Biochemist: A phenylalanine juts from a helix near the start of our target, 5-formyltetrahydrofolate cyclo-ligase from Candidatus Providencia siddallii.

The target sequence: MKVFQKKIIRKFFRSLRRQLSVNEKKYSAQMIVNRILSNKNIINSINIGLFLSFDGEINTVPLINALWKLNKNIFLPCIHPFIPQNLIFLYYDSKTILIKNNYCINEPKFNIYKIFSIENLDVIIVPLVAFDNQRNRLGMGGGFYDKILENWEQKKFYPIGIAYDCQKIEDLCIDNWDVQLPEIITPQKIW

Our starting three-helix minibinder: VEEAIEIFQEFLKALRSKEDPNVEELEELFKKYMKKFGDDFKDFLRDIFKDFTEEDDKEEKKK

Modelled complex:
């Protein structure tokens, strides 16, 4: 039942954000930039894990460009070539070659010399499909970020979720492995 | 958008209140809430119900 409910919730919110207008998507991307740049955890950070938007997620390119102007280092996730369901982070700059993985998501081309240890990231910006009043997060179902976020309170990085305001639901059905985020930022509010 | 989210949350509450529903109970629930959703979301409900029934069929066939 929980697996089926999560599938329903994912399908609903993915459909809902696909219906957002071009103007609302552009406004939301800019509002996320404004809120992230004023965030204490970002101001004090140097090494930031981010993501490239997929499947109607808030566009992160404006945020990446803004953080580069502030001399922050940006790292993007790449599926581990040998360990299933694991992500590694690779340094991302204007020269980085992007390729599509098996999920049709753009990722940096694997390069062992660009790997950056997650333990050294100051902040990780986390994608999500839905979140609730307690900041429980529902992702795409692959478990990639859930593994990274396990016991995040005992790790150096500070995780911040970003989403559209419409991706909020009152209560998610959570499992033992689901992770509660310390902070979620939408265009209209910091949660 | 907010109305669609409210209707969806009512649907989820109704779904959660049914423990181990059979296919007929699920079909009645989906039909009830298809009437409340606008045309934009009817295809979503139709796809969800189809996915649920197909997963049950696959599990039975594996046995």

Structural biologist: Every structure and binding verdict here is predicted, not measured.

Biochemist: The first candidate is K13R+P21R+K63N. Binder K13 grazes target E170, P21 rests on target M1, and K63 has no steady partner. Is it predicted to out-bind the start?

Structural biologist: No, it ties, so the start remains the incumbent. Neither arginine finds a lasting partner, and N63 only brushes target M140. The lost contacts seem peripheral.

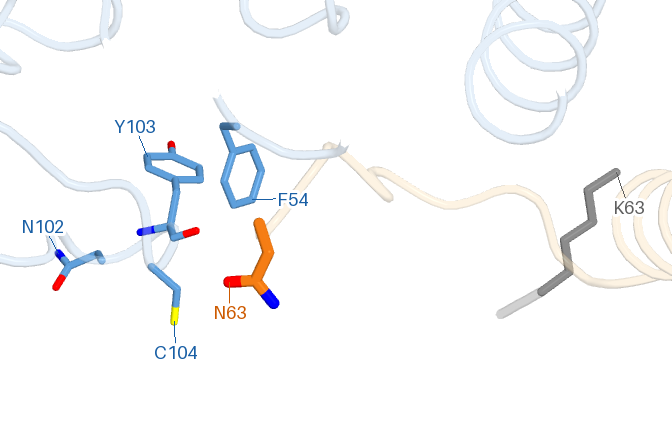
K63N near target F54, N102 and Y103, with old side chains gray (here overlaid on the new pose), new ones orange and target residues blue. In every panel, a dashed line is a polar contact in that particular model; only those that persist from model to model count as bonds in the text.

Biochemist: K13E+K18S changes that same lysine and a loop residue without steady contacts. Stronger or weaker predicted binding?

Structural biologist: Neither; it seems equivalent. Both new residues stay clear of the target, perhaps why the charge changes matter little.

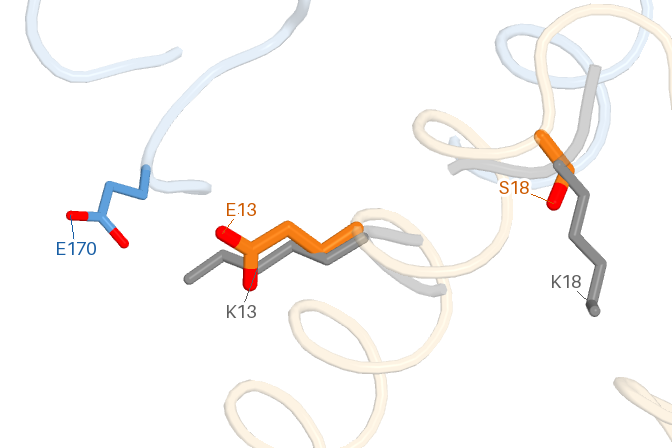
K13E and K18S, with target E170.

Biochemist: Take L15V+F44E+F52A. Binder L15 and F52 touch target F4, while F44 lies against target K11 and F12. Gain, loss or neutral?

Structural biologist: A predicted gain, making it the incumbent. The pose shifts: E44 hydrogen-bonds to target S15 and Q19, V15 touches target M1 and F4, and A52 nestles against target F4, K7 and I8. Binder F11 and L26 also reach target F4. Smaller side chains may let the helices settle closer, though no single replacement can be credited.

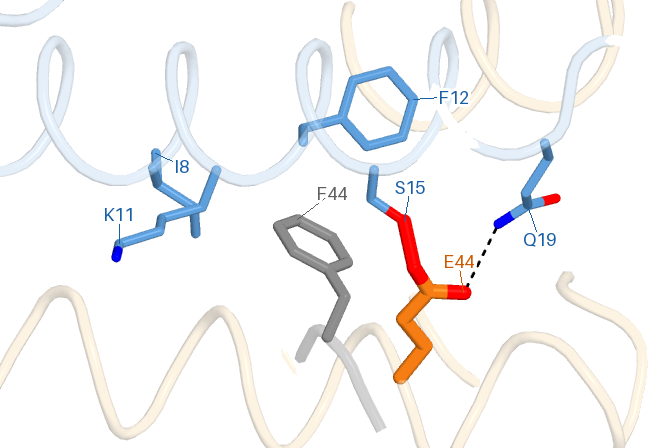
F44E among target K11, F12, S15 and Q19.

Biochemist: Binder V1 touches target L16, and F11 covers target F4 and I8. What does V1L+F11V do to the modelled complex's strength?

Structural biologist: Weakens it greatly, leaving no reliable pose. Valine probably cannot fill the ring's space, although L1 may contribute.

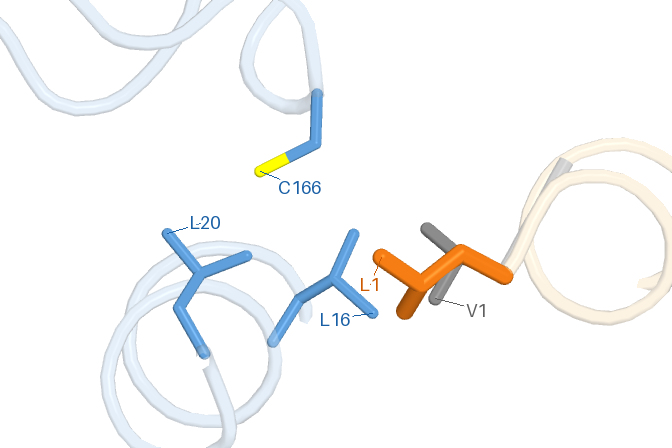
V1L beside target L16, L20 and C166.

Biochemist: Binder K61 skims target N102 and Y103, and K62 skims that tyrosine too. What's the likely effect of K61R+K62N?

Structural biologist: Likely no real change in predicted binding. R61 leans on target Y103 and N62 has no steady contact, suggesting this tail contributes little.

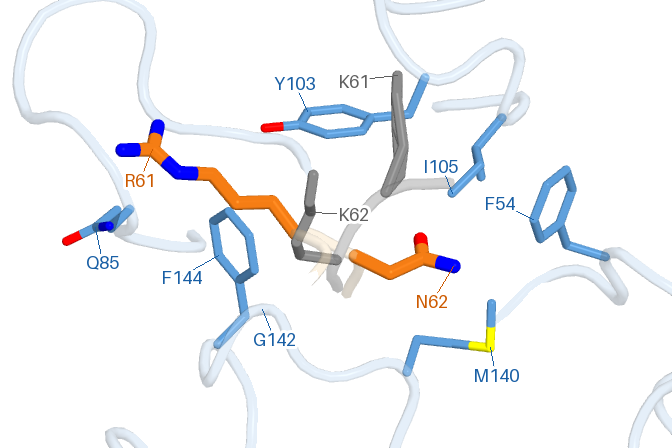
K61R and K62N near target Y103, with the old binder overlaid on the new pose.

Biochemist: F11N+V15H alters the ring over target F4 and I8 and the valine against target M1 and F4. Can it out-bind the incumbent in the prediction?

Structural biologist: No, it falls far short, with no dependable placement. Polar side chains presumably suit this greasy patch poorly.

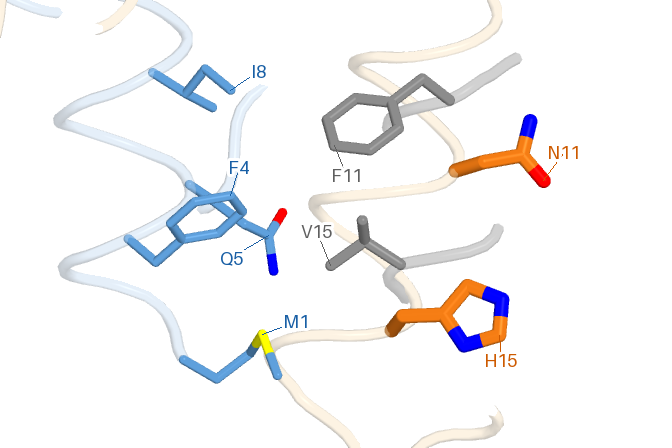
F11N and V15H overlaid on the earlier pose, with target M1, F4, Q5 and I8.

Biochemist: Next is Q9E+I48L+K61I. Binder Q9 lies on target I169 and E170, hydrogen-bonding to the latter's backbone. I48 touches target I8 and K11, and K61 grazes target N102 and Y103. Stronger or weaker?

Structural biologist: Weaker, the prediction suggests. E9 keeps those contacts but brings negative charge beside target E170. L48 loses target I8, I61 has no partner, and binder F11 and V15 slip off target F4. Repulsion and looser packing could both matter.

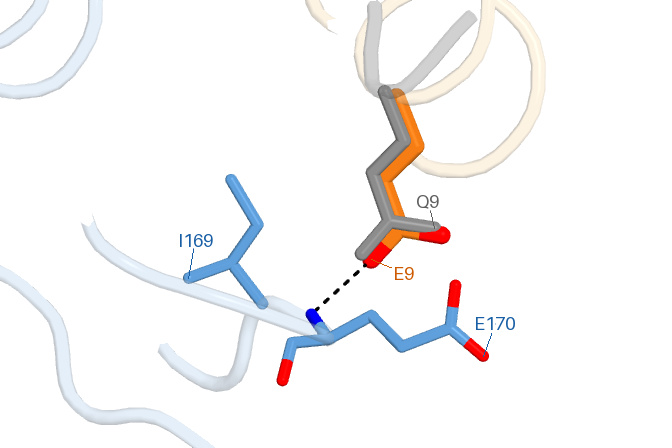
Q9E beside target I169 and E170.

Biochemist: Consider I5P+L26N+E44V. Binder I5 contacts target F12, F13, L16 and C166, L26 touches target F4, and E44 bonds to target S15 and Q19. How would you label it?

Structural biologist: A large predicted loss, without a trustworthy pose. Proline may distort the first helix, asparagine gives up hydrophobic packing, and valine cannot make glutamate's hydrogen bonds. Any could be responsible.

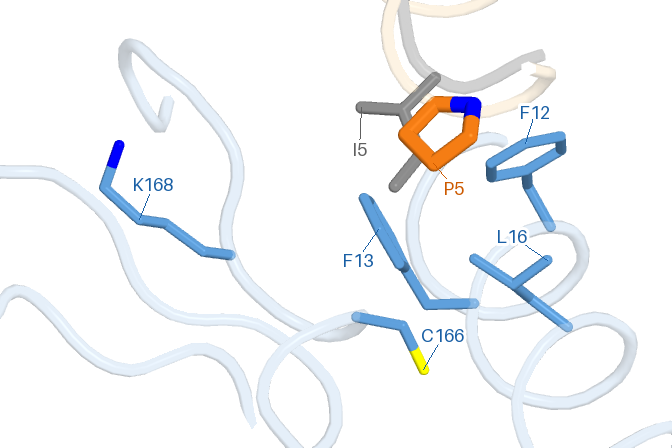
I5P among target F12, F13, L16 and C166.

Biochemist: In F11A+R16E+A52Y, the original F11 covers target F4 and I8, R16 hydrogen-bonds to target Q5 and the D171 backbone, and A52 meets target F4, K7 and I8. What happens to the complex?

Structural biologist: It is predicted to weaken sharply, with no settled pose. Tyrosine may crowd its site, and glutamate may repel target D171. All three candidates lacking binder F11 fare badly, implicating the ring without isolating it.

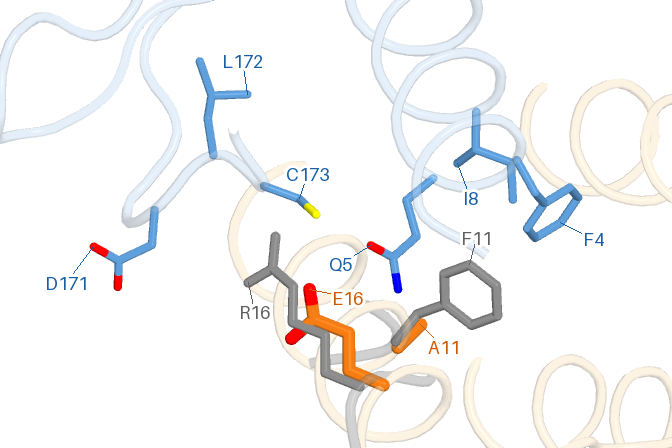
F11A and R16E near target F4, Q5, I8 and D171.

Biochemist: Binder L12 sits on target I9, and D51 forms a salt bridge with target K11. What should we expect from L12K+D51E?

Structural biologist: Likely a large loss in predicted binding; no convincing arrangement emerges. Burying lysine against isoleucine seems costlier than lengthening an acid.

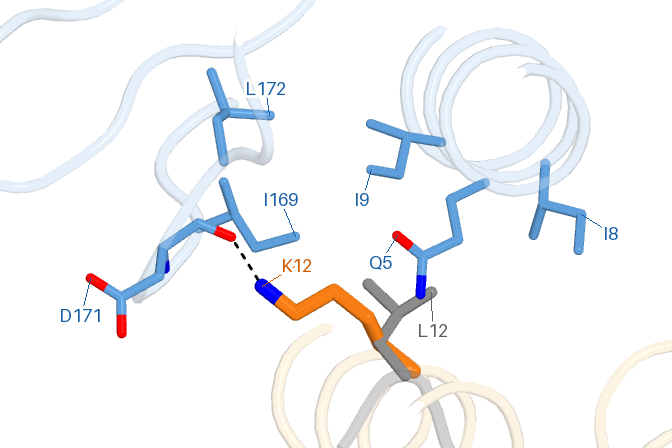
L12K near target Q5, I8, I9 and I169.

Biochemist: Now V1M+K13R+E19P. Binder V1 touches target L16, K13 now pairs with target E170, and E19 has no steady contact. Is it expected to out-bind the incumbent?

Structural biologist: Yes, and it takes over. Binder M1 spans target L16, L20 and C166, R13 keeps the salt bridge, and P19 stays off the target. Methionine's reach plausibly helps, though proline might also stiffen the loop.

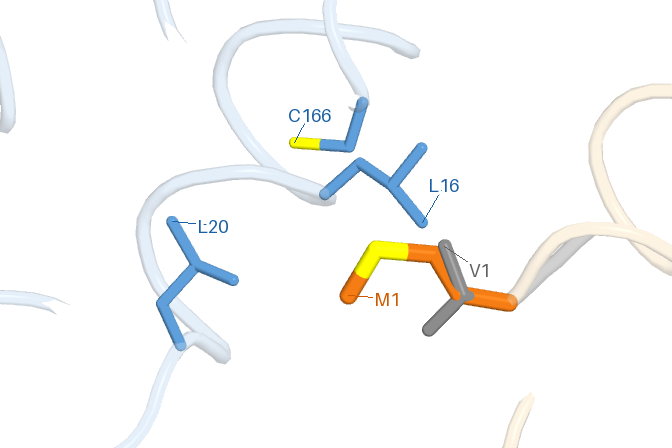
V1M beside target L16, L20 and C166.

Biochemist: Binder D51 now just rests against target K11, and D56 lacks a steady partner. Would D51E+D56A bind more strongly or more weakly?

Structural biologist: More strongly, by prediction, so it becomes the incumbent. E51 forms a salt bridge with target K11, A56 meets target V3 and F4, and binder E59 reaches target V3. Alanine probably suits those nonpolar neighbours better than aspartate. This also points to L12K as the earlier pair's problem.

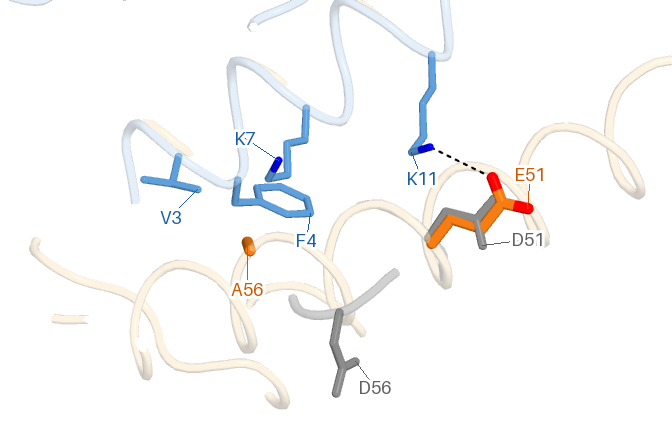
D51E and D56A with target V3, F4, K7 and K11, the old binder overlaid on the new pose.

Biochemist: For Q9Y+F49T+E59V, binder Q9 holds target I169 and E170, F49 covers target F4 and I8, and E59 touches target V3 and pairs with target K7. Gain, loss or neutral?

Structural biologist: A large predicted loss. Y9 preserves the contacts, backbone hydrogen bond included, but T49 and V59 lose theirs, and binder M1 leaves target L20 and C166. Removing the ring at 49 is my main suspect, though unproven.

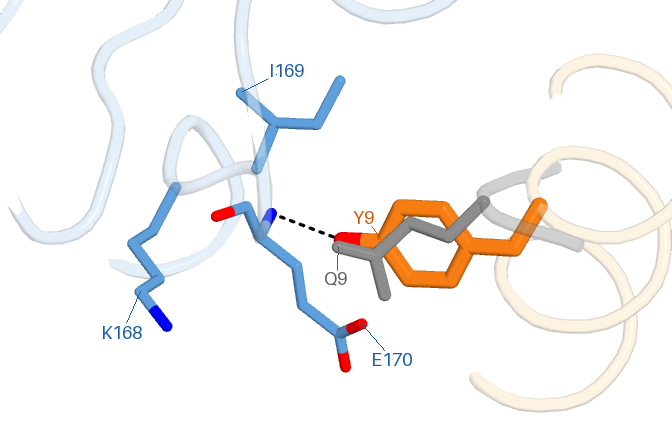
Q9Y beside target K168, I169 and E170.

Biochemist: Binder R16 still bonds to target Q5 and D171, and T53 touches target F4. What does R16A+T53L do to the complex?

Structural biologist: Strengthens it in the model, giving a new incumbent. A16 merely grazes target Q5 and C173, while L53 stays on target F4. Binder Q9 picks up the target's D171 backbone, and V15 reaches target Q5. Leucine may suit the ring better, and the arginine's bonds appear dispensable.

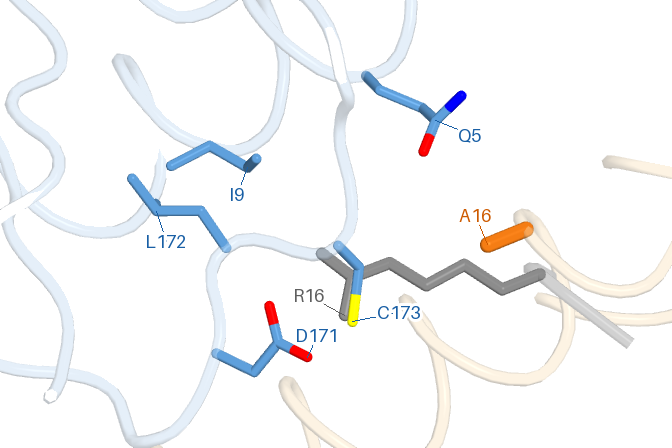
R16A near target Q5, D171 and C173.

Biochemist: Then I5K+D47R+E59A. Binder I5 touches target F13, L16, C166 and I169, D47 has no steady partner, and E59 contacts target V3 and K7. The likely effect?

Structural biologist: Likely no real change in predicted binding, so the incumbent stays. K5 keeps target F13 and L16 and hydrogen-bonds to the target's K168 backbone. R47 nears the like-charged target R18, and A59 loses the salt bridge. Gains and losses may cancel.

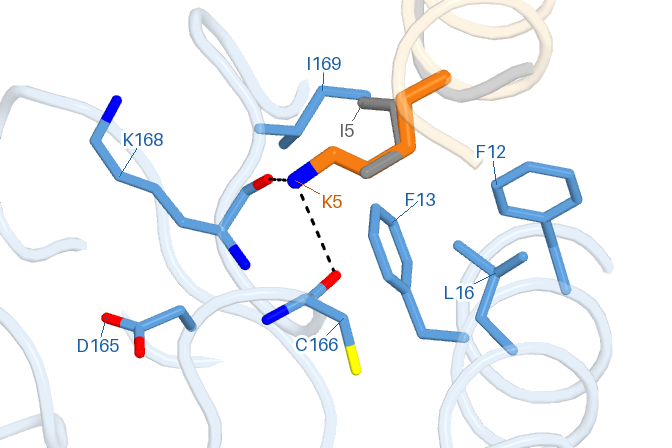
I5K among target F13, L16, C166 and K168.

Biochemist: Which design is best overall?

Structural biologist: The one carrying L15V+F44E+F52A, V1M+K13R+E19P, D51E+D56A and R16A+T53L, predicted to bind far better than the start: MEEAIEIFQEFLRAVASKPDPNVEELEELFKKYMKKFGDDFKDELRDIFKEALEEADKEEKKK

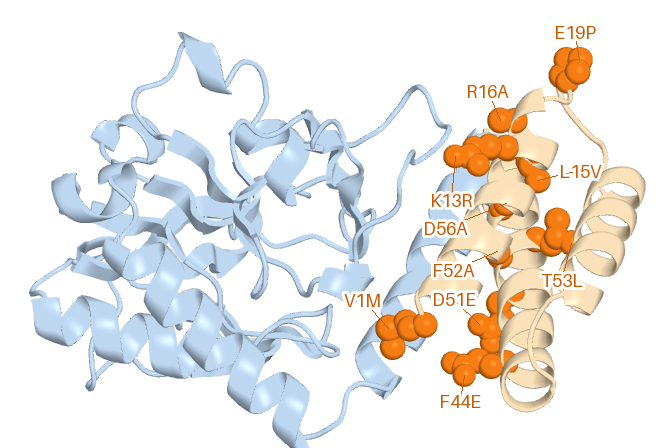
The final complex, with the target pale blue, the binder pale orange and side chains changed from the start as orange spheres.

Biochemist: So what does this target want?

Structural biologist: The predictions favor hydrophobic cover around target F4 and I8: binder F11 and F49, leucines at 26 and 53, and alanines at 52 and 56. Binder M1, I5, F8, L12 and F41 extend that cover across target I9, F12, F13 and L16.

At the rim, they favor binder Q9 on the target's E170 and D171 backbone, R13 against target E170, E44 at target S15, and glutamates at 51, 55 and 59 facing target K7 and K11.

They disfavor shrinking binder F11 or F49, charge at 12, proline at 5 and acid at 9, though each of those warnings rests on combined replacements.